The target was the endoribonuclease YbeY from an unclassified Candidatus Dependentiae bacterium, and the binder was a nanobody. The site was formed largely by helices and loops, with a cluster of histidines between a lysine-bearing loop and a partly hydrophobic surface. All structures and effects on binding described here came from computation, not from experiment.

Target sequence: MIFIKNSQKKIKIDINKIEQKLQKLLNFLKMKDFDVSLWFTTDTTIRKFNKKYRKKDKATDILSFPYHVHLKPGQKIEIKTEEDNNLGDIIISLKFVKKHSELDGVDFNLYINILLVHGIAHLLGYDHETDSDFKVMQKFEKSLLSEICGKN

Starting nanobody: QVQLVESGGGLVQAGGSLRLSCAASGFTSSIIAAAWYRQAPGKEREWVAAIYILVDETRYADSVKGRFTISRDNAKNTVYLQMNSLKPEDTAVYYCNVGRWGGRDIREDYWGQGTQVTVSA

Residues are numbered sequentially along each chain, rather than by an antibody scheme. At the start, the nanobody's CDR1 lay against target H128 and F134, while CDR2 covered target V106, L110, I114 and L145. CDR3 reached target H118, H122 and H128 and the stretch from R54 to I62. Framework residues Y37 and W47 hydrogen-bonded to the backbone of target L103 and D104, respectively.

## Step 1: S30G

The CDR1 mutation S30G left predicted affinity essentially unchanged. The serine had hydrogen-bonded to target H128 and packed against H128 and F134, whereas glycine only grazed F134. Those side-chain contacts appeared dispensable, and the starting design was kept.

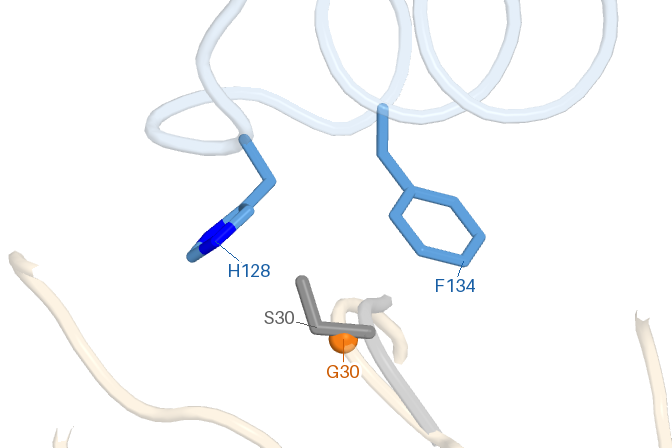
Close-up of S30G near target H128 and F134, with the old side chain in gray, the new one in orange and target residues in blue. Each close-up shows one of several predicted models, with close polar atoms joined by dashes; the text counts only contacts that most of the models share.

## Step 2: Y52W and L54W

With Y52W and L54W in CDR2, the design ranked about level with the start. Binder W52 added target Y111 to the tyrosine's contacts with V106 and I114. Binder W54 kept target I114 and E141 but lost Q138, K142 and L145, and binder W47 lost its hydrogen bond. Gains and losses may have cancelled, and neither tryptophan was retained.

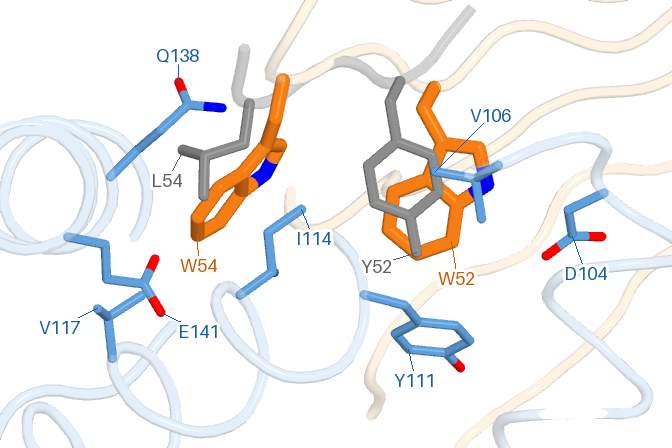
Y52W and L54W with target V106, Y111, I114, Q138 and E141.

## Step 3: Y52V, W101F and D105T

Combining Y52V in CDR2 with W101F and D105T in CDR3 was predicted to diminish binding. No reliable pose emerged, so only the former contacts could guide interpretation. Binder W101 had hydrogen-bonded to target D61, which phenylalanine cannot do, and binder D105 to all three histidines. Either loss, or reduced packing at position 52, could have contributed.

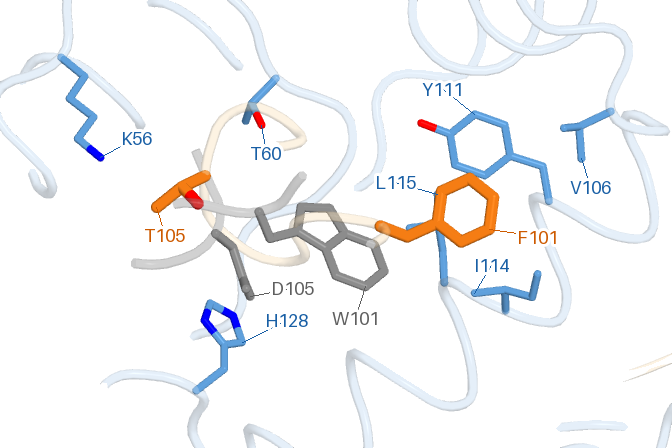
D105T and W101F with target residues including T60, I114, L115 and H128.

## Step 4: L54K

Predicted affinity fell with the single CDR2 mutation L54K, and the complex could not be modelled with confidence. The leucine had rested against target I114, Q138, E141, K142 and L145. Although E141 offered an opposite charge, lysine was probably poorly suited to a partly hydrophobic patch that already held a lysine.

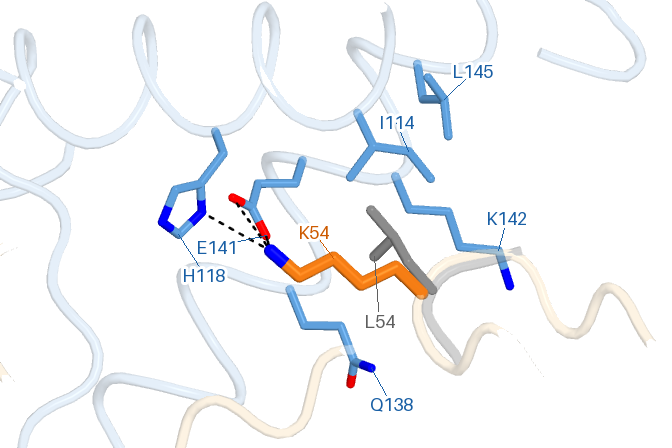
L54K with target I114, Q138, E141, K142 and L145.

## Step 5: I106N

The CDR3 mutation I106N was expected to enhance affinity. Asparagine preserved the isoleucine's packing against target K56 and K58 and added a hydrogen bond to target N50. An amide plausibly suited these polar surroundings better than a hydrocarbon, even though binder R107 lost its salt bridge to target D61. This became the best design so far.

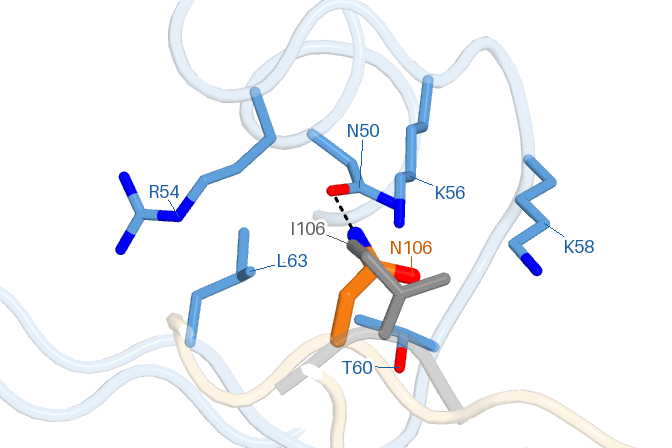
I106N with target N50, R54, K56, K58 and T60.

## Step 6: Y52F, V55I and R104S

A variant carrying Y52F and V55I in CDR2 and R104S in CDR3 ranked lower than the I106N design. Binder Y52 and V55 had contacted target V106 and L145, respectively. Binder R104 had packed against target R54 and bonded to it through its own backbone, despite their like charges. Removing that repulsion did not suffice, but without a dependable pose the cause of the decline remained unclear.

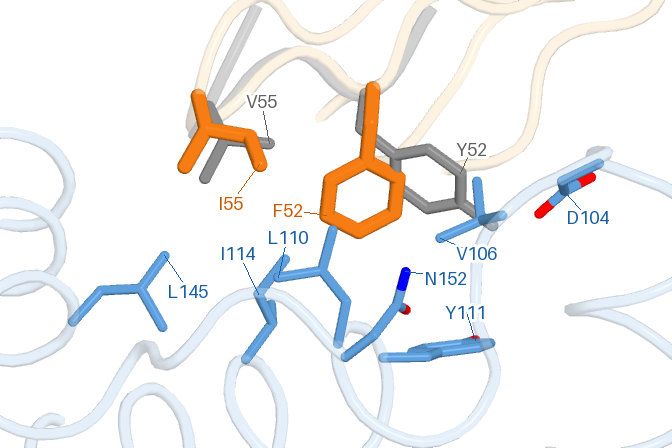
Y52F and V55I with target V106, L110, I114 and L145.

## Step 7: S30K, I31T and D105T

Predicted affinity dropped sharply when S30K and I31T in CDR1 accompanied D105T, and no convincing pose was found. Binder S30 had lain against target H128 and F134, while I31 merely brushed F134. Binder D105 had hydrogen-bonded to target S64, H118 and H122. Replacing its carboxylate with a neutral, branched side chain was a plausible cause, though the CDR1 mutations may have shared the blame.

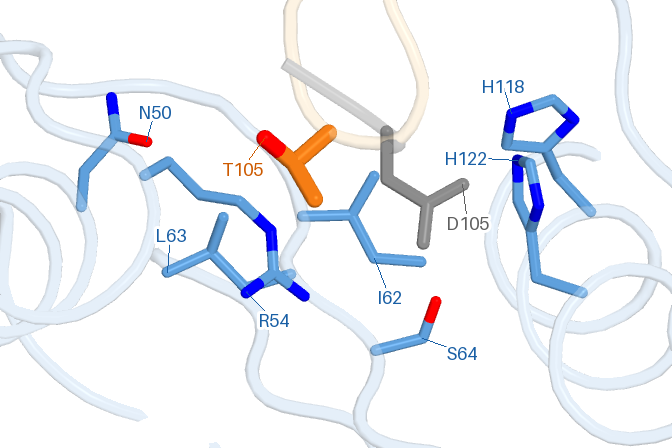
D105T with target I62, S64, H118 and H122.

## Step 8: S30Q and R107F

The pair S30Q and R107F, in CDR1 and CDR3, was far inferior by the score and gave no trustworthy pose. Binder R107 had packed against target F96 and H100 while hydrogen-bonding to Y111. Phenylalanine could offer packing, but neither a charge nor a side-chain hydrogen bond. Glutamine might also have crowded target H128 and F134.

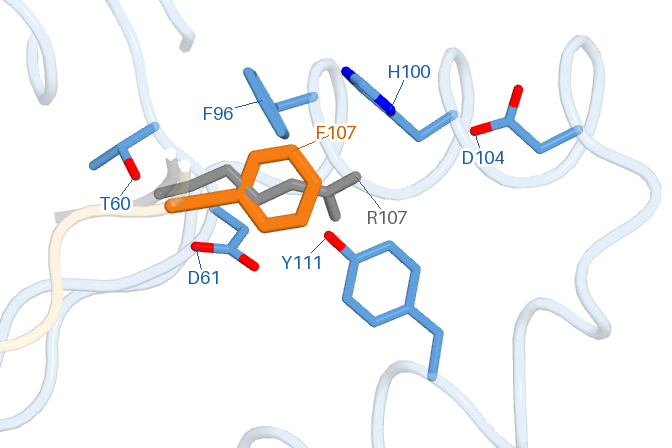
R107F with target T60, D61, F96, H100, D104 and Y111.

## Step 9: Y52L, D105S and N106D

Together, Y52L, D105S and N106D were expected to reduce affinity greatly. The binder's placement became uncertain. The mutations altered the contact with target V106, removed the carboxylate facing the histidines and replaced the amide bonded to target N50. Moving the negative charge one residue along CDR3 apparently did not compensate, although no mutation was tested alone.

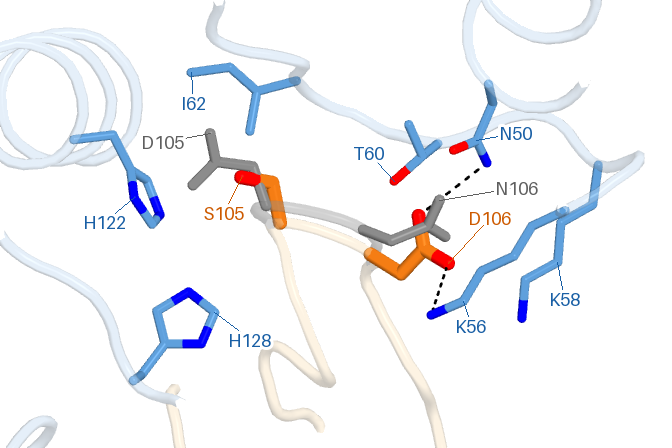
D105S and N106D with target N50, K56, K58, H122 and H128.

## Step 10: R104M and R107E

Replacing both CDR3 arginines, through R104M and R107E, ranked far lower than the best design so far. No pose could be assigned with confidence. Methionine removed the like charge beside target R54, but glutamate reversed the charge at a position near target D61 and D104. Repulsion there was a reasonable, though unproven, explanation.

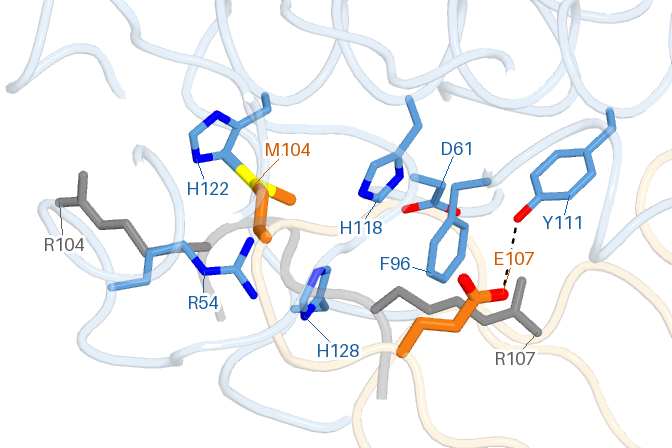
R107E and R104M with target R54, D61, F96 and Y111.

## Step 11: G102E

G102E in CDR3 made little difference to predicted binding. The glycine had skimmed target H128, and the glutamate only skimmed K56. Binder G103 and R104 gained backbone hydrogen bonds to target H128 and H122, respectively, while binder D105 lost its bond to target H118 and binder Y37 its bond to target D104. The exchange seemed roughly even, and the I106N design remained in place.

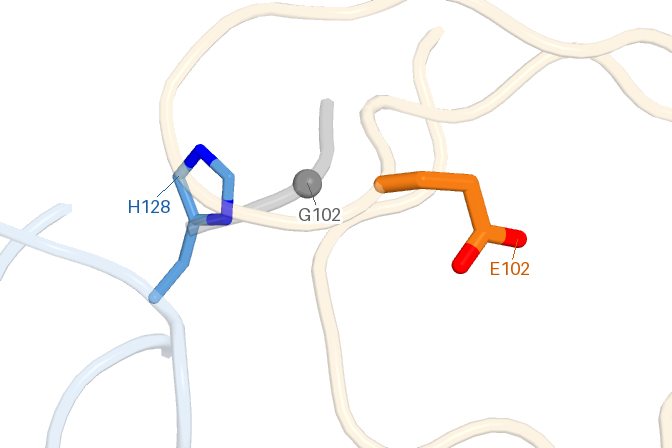
G102E with target H128.

## Step 12: I53P, V55A and G102E

Predicted affinity rose when G102E was joined by I53P and V55A in CDR2. Binder position 53 stayed marginal, shifting from target Q138 to K142, and A55 packed on target L110 instead of L145. Binder D56 gained a salt bridge to target K142, binder R72 no longer lay close to that lysine, and the bond from binder G103 to target H128 reappeared.

Since G102E alone had been neutral, the CDR2 mutations probably mattered, perhaps by resetting the loop to give better charge pairing. All three were carried forward.

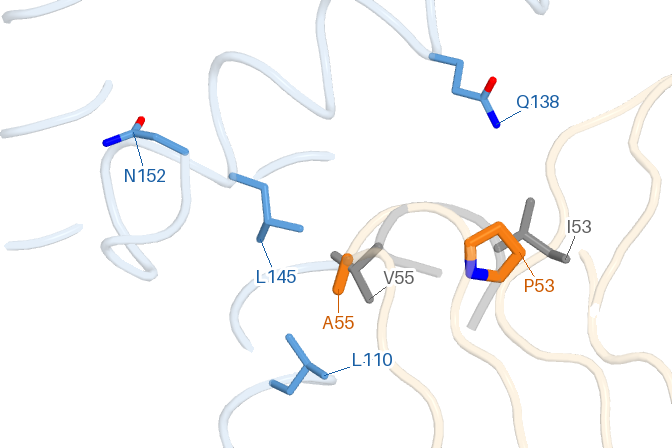
V55A and I53P with target L110, Q138 and L145.

## Step 13: D109S

The CDR3 mutation D109S was inferior by the score to the design from step 12. The aspartate had hydrogen-bonded to target H100 while lying near the like-charged target D104; serine made no stable contact. The bond to H100 was apparently worth more than relief from the repulsion, even with extra packing by binder W101 on target D61 and I62.

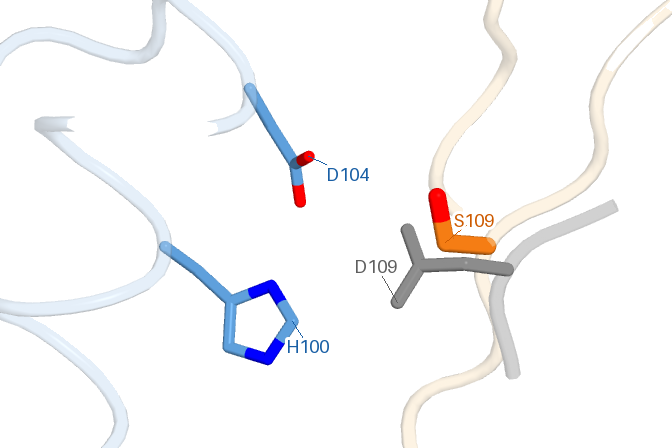
D109S with target H100 and D104.

## Step 14: S30G and Y52I

S30G combined with Y52I was predicted to boost binding. Isoleucine kept the packing on target V106 but gave up the tyrosine's hydrogen bonds to the backbone of target D104 and V106. Binder G30 only lightly touched target H128 and F134, while neighbouring S29 gained packing on F134.

The earlier neutrality of S30G hinted at a role for Y52I, but the background had changed, and the contacts did not clearly explain the gain. Both mutations entered the best design so far.

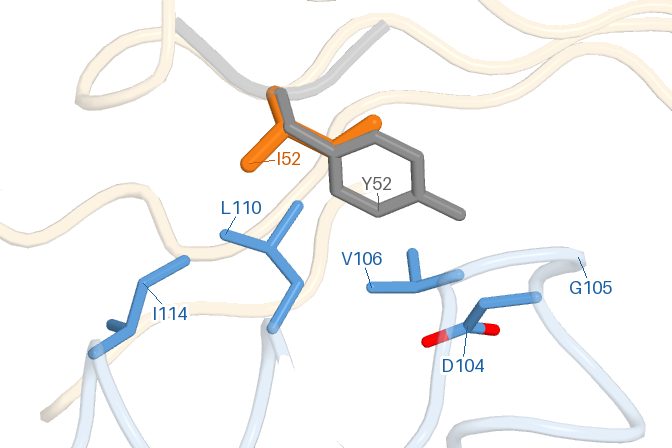
Y52I with target D104, G105, V106, L110 and I114.

## Step 15: A34M and W101R

With A34M in CDR1 and W101R in CDR3, the design ranked lower. Binder position 34 made no lasting target contact before or after. Arginine turned the tryptophan's hydrogen bond to target D61 into a salt bridge and packed on H118 and H128, but left I114 and L115. Binder R104 also lost its backbone bond to target H118, and binder D105 its packing on target I62. Lost packing may have outweighed the charge pair, although methionine could have acted indirectly.

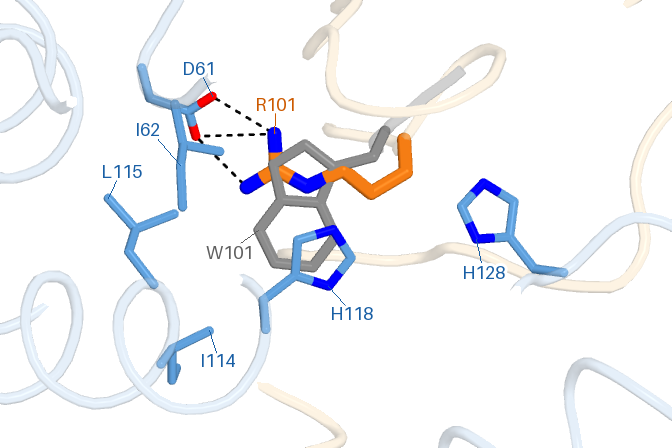
W101R with target D61, I114, L115, H118 and H128.

## Step 16: A33L and W101R

Pairing W101R with the CDR1 mutation A33L left predicted affinity about equal to that of the step 14 design. The arginine made the same contacts as before. Binder L33 packed on target D104, where alanine had only grazed V106, while binder R104 and D109 lost bonds to target H118 and H100, respectively. Arginine could thus be accommodated: either leucine offset its cost or A34M had caused the previous decline. Neither mutation was kept.

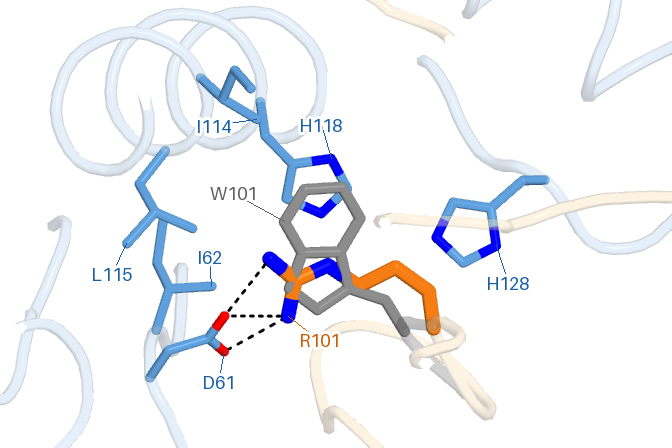
W101R with target D61, I62, I114, L115, H118 and H128.

## Step 17: S29I

The CDR1 mutation S29I was expected to reduce affinity. Serine had hydrogen-bonded to both the backbone and side chain of target H128 and packed against H128 and F134. Isoleucine retained only slight contact with F134, which suggested that the position needed a small side chain able to form hydrogen bonds.

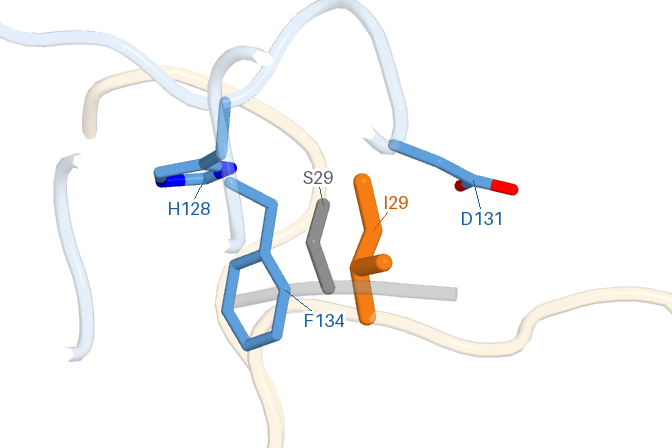
S29I with target H128, D131 and F134.

## The final design and the target's preferences

The design from step 14 was the best overall and ranked far higher than the start, with a confidently predicted interface. It carried S30G, Y52I, I53P, V55A, G102E and I106N.

Final nanobody: QVQLVESGGGLVQAGGSLRLSCAASGFTSGIIAAAWYRQAPGKEREWVAAIIPLADETRYADSVKGRFTISRDNAKNTVYLQMNSLKPEDTAVYYCNVGRWEGRDNREDYWGQGTQVTVSA

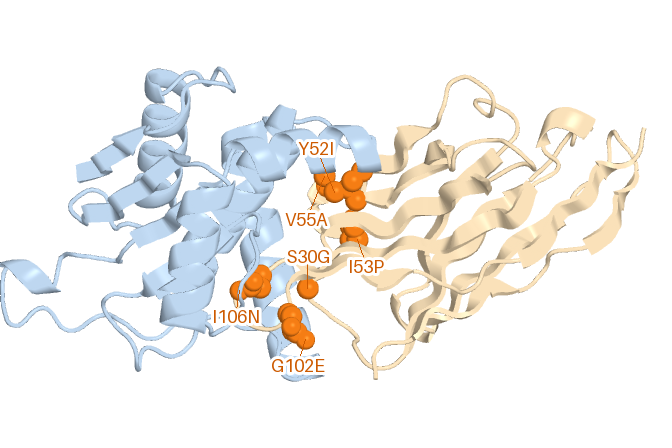
The final complex, with the target in pale blue, the binder in pale orange and side chains that differ from the start as orange spheres.

The predictions favored a largely polar CDR3. Single mutations supported an amide at binder position 106, facing target N50, and an aspartate at 109, facing target H100. Binder D105 finally paired with target R54 and bonded to the backbone of S64, while binder R107 engaged target F96, H100, D104 and Y111. Every variant replacing either ranked lower, though always with other mutations present. Binder W101 bridged target D61 and the I114–L115 surface, and arginine brought no advantage there. Binder E102 and E108 paired with target K56 and K58, respectively.

Elsewhere, the predictions favored serine at binder position 29 against target H128, with glycine acceptable at 30. CDR2 fared best with nonpolar I52, P53, L54 and A55, and with D56 paired to target K142, while framework Y37 and W47 held the target's L103–G105 segment. The clearest things to avoid were a bulky hydrophobe at binder position 29, lysine at 54 and loss of the carboxylate at 109, followed, less certainly, by replacement of D105 or R107.